Nanobody designs against an SH3 domain-containing protein

The target is an SH3 domain-containing protein from unclassified Bacteroidota.

Target sequence: MMDRYITIKPWETNAPYHLELLANDLVQVAEKQPDKPEWKDWIWCHDSINSGWVPKHLIAILNNNTGKVLDNYSAKELSIGAGEVITGIQEYCGWVWSVNDESGEKGWLPEEILLKLSA

Starting nanobody, numbered sequentially: QVQLVESGGGSAQPGGSLRLSCAVSGSTSDILIVGWFRQAPGKQRELVARIDSITGIINYADSVKGRFTISRDNGWNTVYLQSNSLKPEDSAVYYCNVVVTSDSPPNGDYYWGQGTQVTVSS

Predicted starting complex, target first:
């Protein structure tokens, strides 16, 4: 069941790039990962050009430095103003993969800026 | 918060060299990536070179491979770009970049300097 939300604060990323991964892609995964408790369910990955966090359940570790992507993944964040309505597709560890209802654009938004709309 | 200050830009002749520096200060715990981007008038900002501090992997844009070298000091307080065999096409504002883990999956937090101009005569 997809839920609708209204943004209570603006969100904008200044990242010029983000990971775009397809199922069966190979990524590099460092043997040592950043030690941040709030990120324990994410894994830092590197493709040929970009680095970024990927949900751990999407990466199967093949050896010390290589992982296989299990399903398509985009690290894109949605840029949006306050007071905008979005549809939440999937929640993961404090983030919501969302659709901007007006533009149709998809991307992650942090749960902390979203207020669920009542039915 | 991270503060970045670039230096070393200026004018060069074709075939010349410049060494860009980026002083990194502030809350620098958990640096993930350091790098250099550039932006020519009317173009999008593009990656020039970067170091992933976790994997040690270094990447260069194809247009600068073999000519540019990214490096850093032991403490990640200074990042360098040695820019050799300069071409007019390398003329751009060069930006230092640092990515840290502190606030934002899935991409981390990007910090940018104000940029330093590199101009190579035609």
């Amino acid at each position: 069941m997809m839920d609708r939300y209204i943004t209570i604060k603006p969100w904008e990323t200044n990242a010029p790039y983000h990971l775009e991964l397809l199922a069966n892609d190979l990524v590099q995964v460092a043997e040592k990962q950043p030690d941040k408790p709030e990120w324990k369910d994410w894994i830092w990955c590197h493709d040929s050009i970009n680095s970024g966090w990927v949900p751990k359940h999407l990466i199967a570790i093949l050896n010390n430095n290589t992982g296989k992507v299990l399903d398509n993944y985009s690290a894109k964040e949605l840029s949006i103003g306050a007071g905008e309505v979005i549809t939440g597709i999937q929640e993961y560890c404090g983030w919501v993969w969302s659709v901007n209802d007006e533009s149709g654009e998809k991307g992650w938004l942090p749960e902390e800026i979203l207020l669920k709309l009542s039915a | 918060q991270v503060q970045l200050v670039e230096s070393g830009g200026g004018s060069a002749q074709p075939g010349g060299s410049l060494r860009l520096s980026c002083a990194v200060s502030g809350s620098t715990s958990d640096i993930l990536i350091v790098g250099w981007f550039r932006q020519a008038p009317g173009k999008q900002r593009e990656l020039v070179a970067r170091i992933d501090s976790i994997t040690g992997i270094i990447n260069y844009a194809d247009s600068v491979k073999g000519r540019f070298t990214i490096s850093r000091d032991n403490g990640w307080n200074t990042v360098y770009l040695q820019s050799n065999s300069l071409k007019p096409e390398d003329s751009a504002v060069y930006y230092c970049n640092v990515v840290v883990t502190s606030d934002s999956p899935p991409n981390g937090d990007y910090y940018w300097g104000q940029g330093t101009q590199v101009t190579v005569s035609s």

Every structure and effect described here is computed, not measured.

Design 1 changes the binder's Asp30 to Trp, Pro106 to Phe and Tyr110 to Phe. Its predicted hold is much firmer than that of the starting reference. In CDR1, Trp30 trades a salt bridge with target Lys36 for packing against that residue, Pro34 and Trp53. In CDR3, Phe106 loses a backbone hydrogen bond to target Trp53 but adds Trp42 and Tyr73 to contacts that include Trp95 and Trp108. Phe110 exchanges target Asn14 for Tyr17. Fuller aromatic packing may explain the gain, though no replacement is isolated. This becomes the reference.

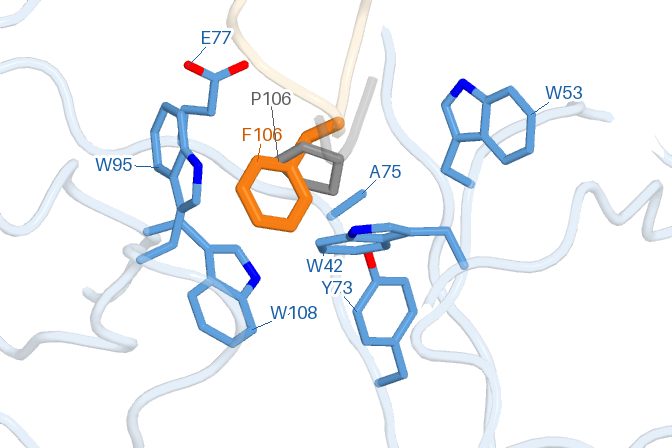
Pro106 to Phe near target Trp42, Tyr73, Trp95 and Trp108, with the old side chain gray, the new one orange and target residues blue. Each close-up shows one of several predicted models, with close polar atoms joined by dashes; some don't hold up in repeat predictions, and the text doesn't count them.

Design 2 changes Asp109 to Tyr in CDR3. The predicted verdict is essentially unchanged binding. The aspartate has no stable contact and the tyrosine only grazes target Asn14, probably too little to matter. The reference stays.

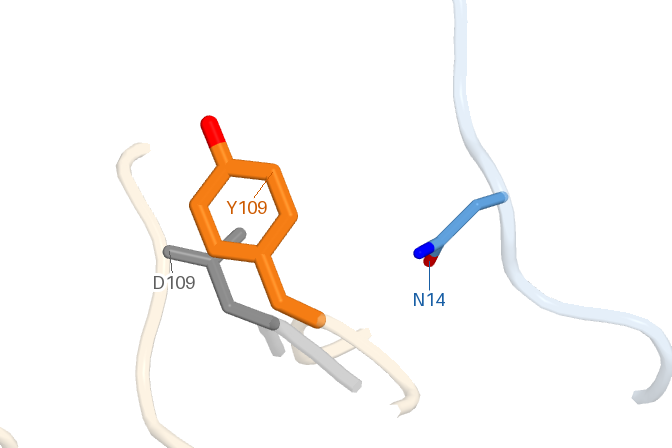
Asp109 to Tyr beside target Asn14.

Design 3 combines Thr55 to Gln, Ile57 to Pro, Phe106 to Leu and Phe110 to Leu. It is predicted to underperform the reference badly. In CDR2, Gln55 only skims target Ala30 and its surroundings, and Pro57 loses target Gln28. Leu106 reaches target Trp39 but loses Tyr73, while Leu110 loses Ala15 and Tyr17. Removing two aromatic rings may account for part of the drop.

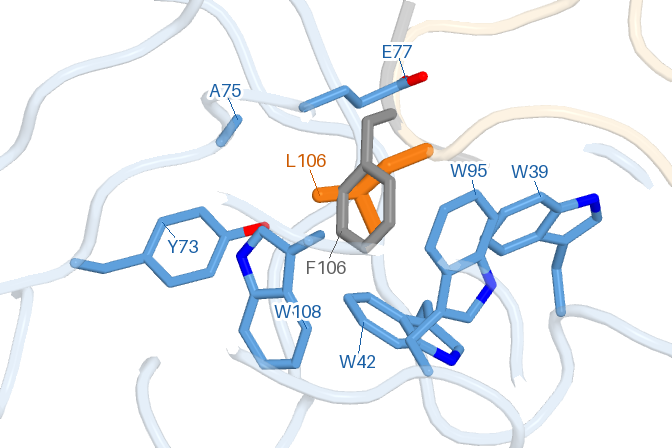
Phe106 to Leu among target Trp39, Trp42, Tyr73, Trp95 and Trp108.

Design 4 changes Asp52 to Asn, Ile57 to Pro and Phe106 to Gln. A large impairment is expected. The variant cannot be placed reliably, so its contacts are unknown. In the reference, Asp52 in CDR2 hydrogen-bonds to target Trp44 and Ser51, and Phe106 occupies an aromatic pocket that a polar glutamine may suit poorly.

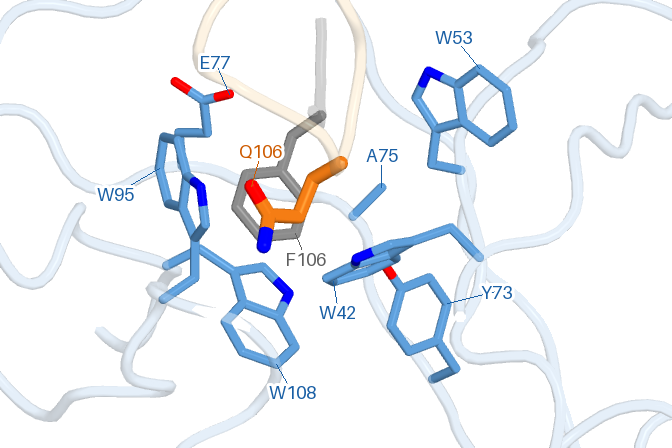
Phe106 to Gln with target Trp42, Tyr73, Trp95 and Trp108.

Design 5 changes Ile54 to His, Ile57 to Ser, Ser104 to Ile and Phe106 to Leu. Predicted affinity turns out much lower. His54 loses target Trp44, Ser57 loses Gln28 and His46, and Leu106 again misses Tyr73. Ile104 meets target Trp11 but cannot make the serine's hydrogen bond to Glu77. Any of these losses could contribute.

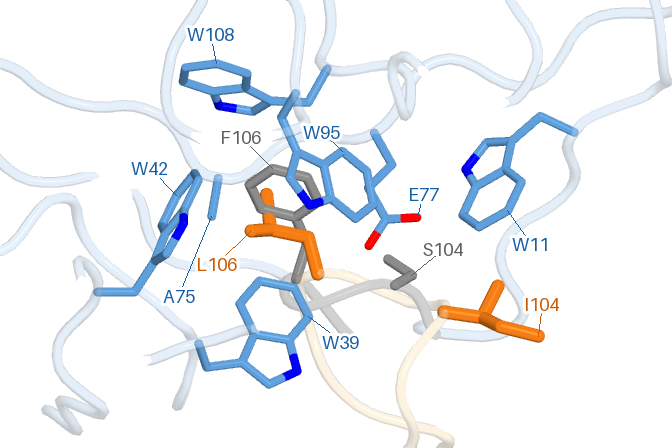
Phe106 to Leu and Ser104 to Ile near target Trp11, Glu77 and Trp95.

Design 6 changes Ile54 to Lys in CDR2. Its modelled hold is much looser than the reference's. The lysine keeps target Trp44 and gains a salt bridge with Asp35 and a backbone hydrogen bond to Lys32, but leaves Pro34. Binder Trp30 also loses target Pro34 and Lys36. The new polar bonds apparently do not repay the disturbed nonpolar packing.

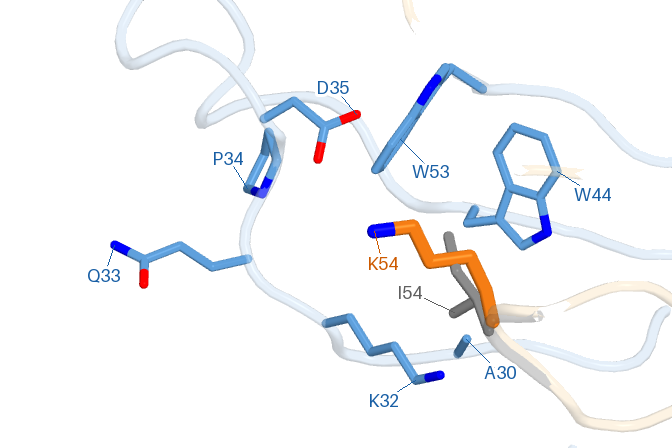
Ile54 to Lys near target Lys32, Pro34, Asp35 and Trp44.

Design 7 changes Arg50 to Asn, Ile57 to Gly and Asn107 to Val. The computed verdict is sharply reduced binding. Asn50 in CDR2 lacks the arginine's hydrogen bonds to target Tyr17 and the Ile49 backbone, and Gly57 only brushes Gln28 and His46. Val107 keeps target Ala15 but loses hydrogen bonds to Glu77 and the Ala75 backbone. The missing polar links are a plausible cause.

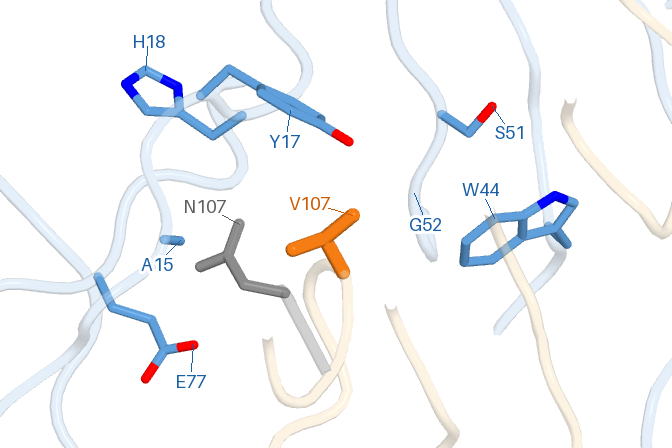
Asn107 to Val near target Ala15, Tyr17 and Glu77.

Design 8 changes Phe110 to Trp. It is predicted to outperform the reference. The tryptophan keeps target Ala15, Pro16 and Tyr17, and adds packing and a backbone hydrogen bond with Asn14. Its larger ring seems to cover this loop more fully. This becomes the reference.

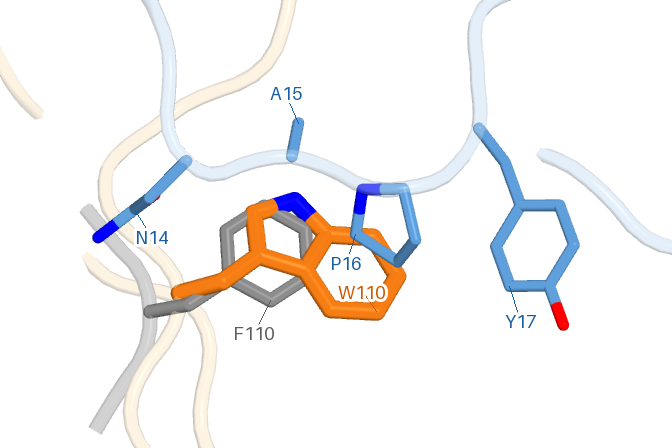
Phe110 to Trp against target Asn14, Ala15, Pro16 and Tyr17.

Design 9 combines Leu32 to Tyr, Ile33 to Val, Thr101 to Lys and Asp109 to Tyr. An improvement is expected. In CDR1, Tyr32 retains target Trp44 and adds a hydrogen bond to Trp53, while Val33 leaves Trp44 and only grazes Ser51. Lys101 in CDR3 brushes target Trp39, and Tyr109 now rests against Asn14. Binder Arg50 gains hydrogen bonds to target His46 and Ser51. Tyr109 alone made little difference earlier, but the credit here cannot be divided. All four replacements enter the new reference.

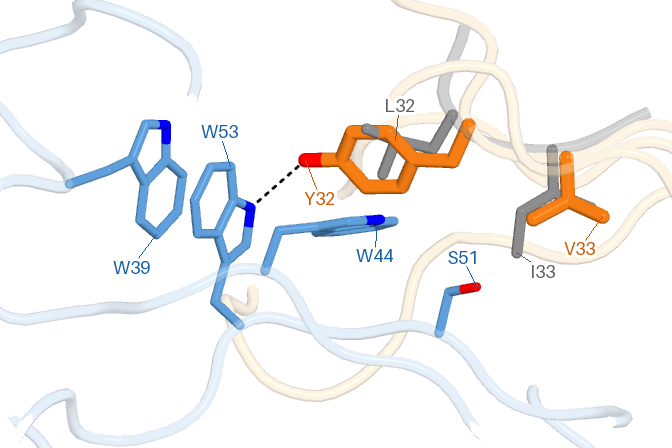
Leu32 to Tyr and Ile33 to Val near target Trp44, Ser51 and Trp53.

Design 10 changes Ile57 to Pro, Pro105 to Gly and Phe106 to Leu. Computed affinity comes out far lower. The binder shifts: Pro57 loses target His46, Leu106 loses Tyr73 and Ala75, and Gly105 keeps little of the proline's contact with Trp42, Trp53 and Trp95. Proline rings sit well against tryptophans, and glycine may also leave CDR3 too flexible.

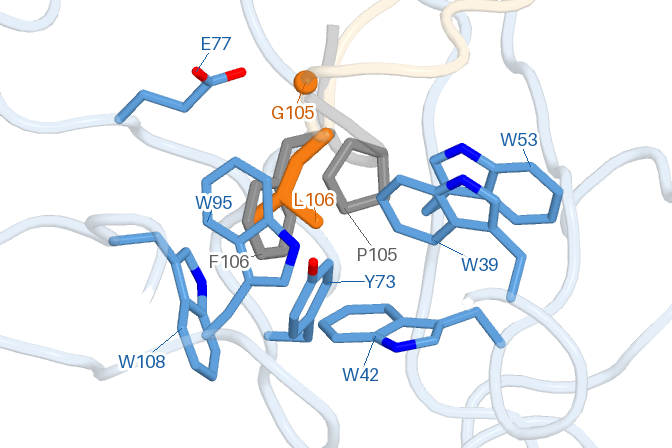
Pro105 to Gly and Phe106 to Leu among target Trp42, Trp53, Tyr73 and Trp95.

Design 11 changes Phe106 to Arg, Tyr109 to Asp and Trp110 to Tyr. Against the reference, its predicted grip is far looser. No dependable arrangement emerges, so contacts cannot explain the result. Placing a charge in the target's aromatic pocket may be costly, as may shrinking the ring beside its Asn14 loop.

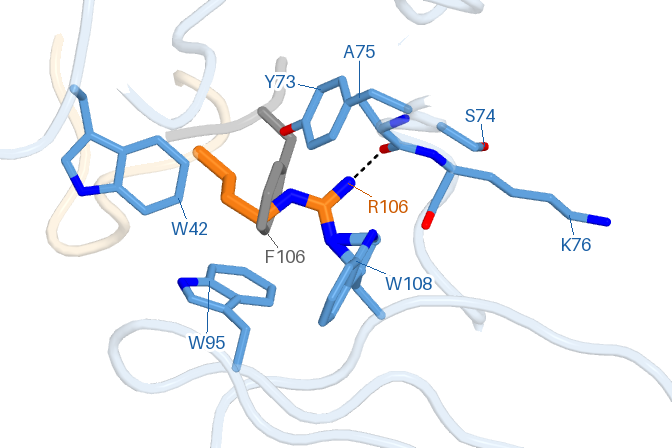
Phe106 to Arg with target Trp42, Tyr73, Trp95 and Trp108.

Design 12 changes Tyr32 to Trp. Modelled binding is about unchanged. The tryptophan keeps target Trp44 and swaps the hydrogen bond to Trp53 for packing against Gly52 and Trp53, while binder Trp30 loses target Pro34 and Trp53. Gains and losses appear to cancel, and the reference keeps Tyr32.

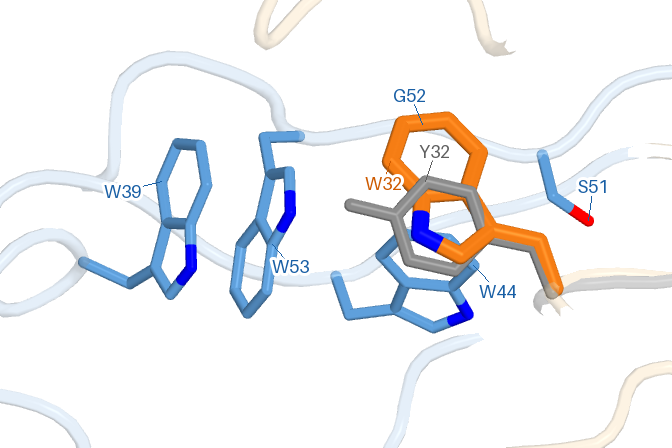
Tyr32 to Trp beside target Trp44, Gly52 and Trp53.

Design 13 changes Tyr32 to Phe, Asn59 to His, Phe106 to Leu and Asn107 to Ser. It is predicted to fall far short of the reference. Phe32 lacks the hydroxyl that bonds to target Trp53, and His59 in CDR2 trades a hydrogen bond to Gln28 for one to the Ser48 backbone. Leu106 loses target Tyr73 and Ala75, and Ser107 loses both of the asparagine's hydrogen bonds. The losses may well accumulate.

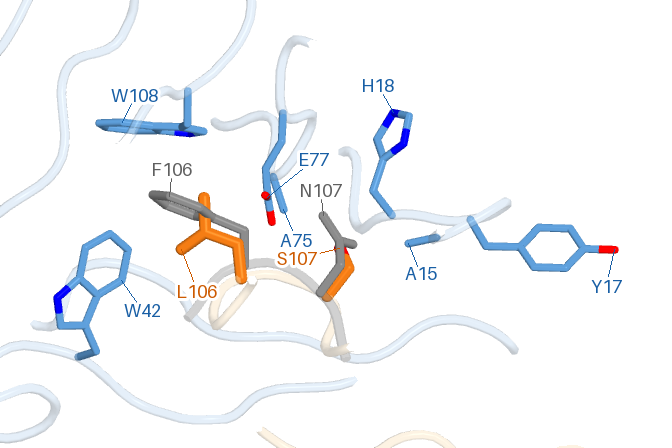
Phe106 to Leu and Asn107 to Ser near target Ala75, Glu77 and Trp108.

Design 14 changes Val33 to Leu, Ile54 to Leu and Lys101 to Arg. An impairment is expected. Leu33 contacts target Ser51 more fully, and Leu54 trades Pro34 for Trp53. Arg101 forms a salt bridge with target Asp35 but approaches the like-charged Lys36. Binder Trp30 loses target Pro34 and Trp53. As in design 6, reaching Asp35 coincides with leaving Pro34, which may be a poor exchange.

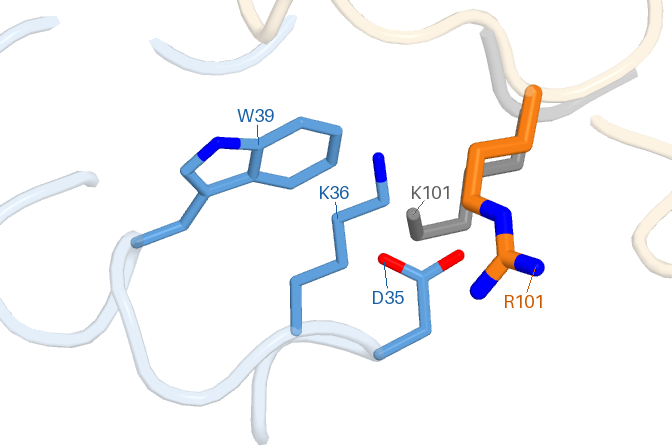
Lys101 to Arg near target Asp35, Lys36 and Trp39.

Design 15 changes Tyr32 to Phe, Arg50 to Val, Pro105 to Phe and Asn107 to Val. Predicted affinity turns out much lower. Its placement is too uncertain to yield contacts. The replacements remove hydrogen-bonding groups at three binder positions along with the proline that nestles among the target's tryptophans, and any of these might matter.

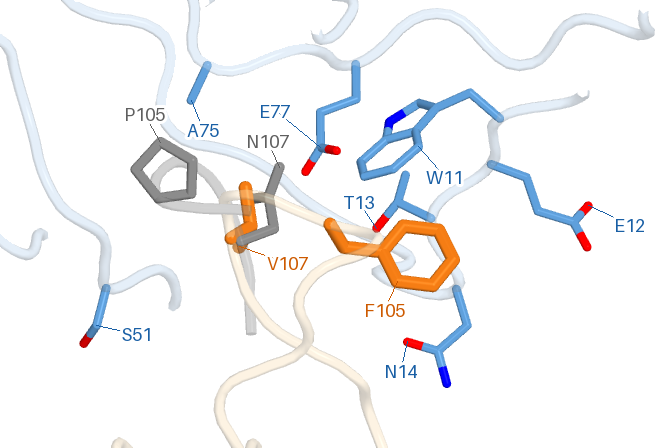
Pro105 to Phe and Asn107 to Val, overlaid on the reference pose near target Trp11, Ala75 and Glu77.

Design 16 changes Ser104 to Gly, Tyr109 to Phe and Trp110 to Leu. Its computed hold is far looser than the reference's. Here too the binding geometry is unresolved. Glycine cannot supply the serine's side-chain hydrogen bond to target Glu77, and leucine would probably cover less of the loop from Asn14 to Tyr17.

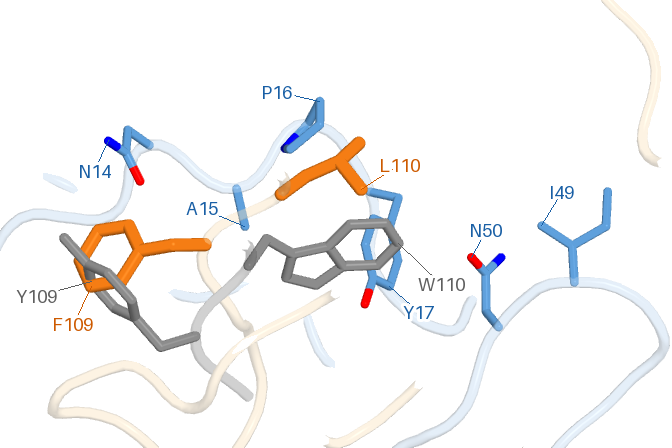
Trp110 to Leu and Tyr109 to Phe beside target Asn14, Ala15, Pro16 and Tyr17.

Design 17 changes Ser104 to Lys. The predicted verdict is greatly reduced binding. Despite its positive charge, the lysine does not pair with target Glu77 and lies against Trp11 instead. Binder Trp30 also loses target Trp53. With the isoleucine and glycine variants, this suggests that the position needs a small hydrogen-bond donor.

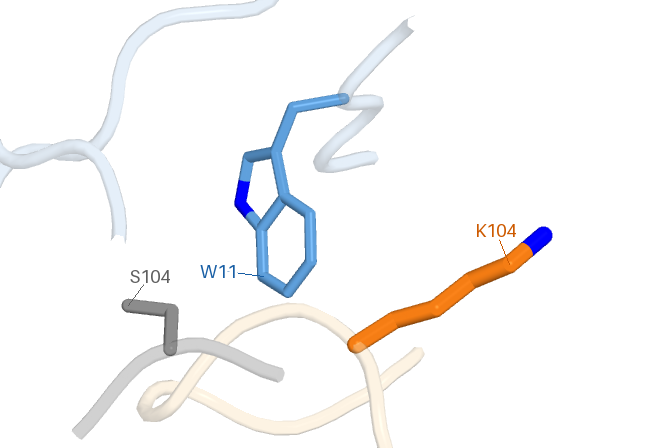
Ser104 to Lys near target Trp11, with the earlier binder overlaid on the new pose.

Design 9 is the best overall, with a confidently modelled interface and much stronger predicted binding than the start. It carries Trp30, Tyr32, Val33, Lys101, Phe106, Tyr109 and Trp110.

Final sequence: QVQLVESGGGSAQPGGSLRLSCAVSGSTSWIYVVGWFRQAPGKQRELVARIDSITGIINYADSVKGRFTISRDNGWNTVYLQSNSLKPEDSAVYYCNVVVKSDSPFNGYWYWGQGTQVTVSS

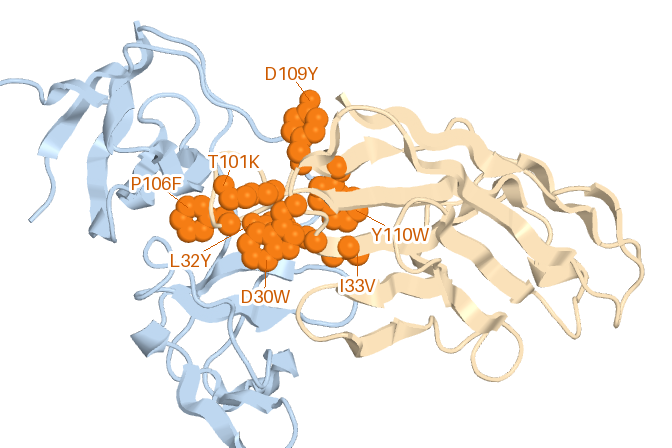
The final complex, with the target pale blue, the binder pale orange and side chains that differ from the start as orange spheres.

The predictions favor ring-shaped side chains against this target's aromatic and proline-containing surfaces. Binder Pro105 and Phe106 fit among the target's tryptophans, with Phe106 also reaching Tyr73, and binder Trp110 covers target Asn14 to Tyr17. Binder Trp30, Tyr or Trp at 32, and Ile54 share the patch formed by target Pro34, Trp44 and Trp53.

They also favor keeping the surrounding hydrogen bonds: binder Ser104 and Asn107 to target Glu77, and binder Arg50 and Asp52 to the region around target Trp44, His46 and Ser51. Lysine at binder position 54 or 104 is disfavored even alone. Designs that replace binder Phe106, Ile57, Pro105, Arg50 or Asn107 also fare poorly, though always alongside other replacements. A new salt bridge appears to be a poor reason to disturb existing packing.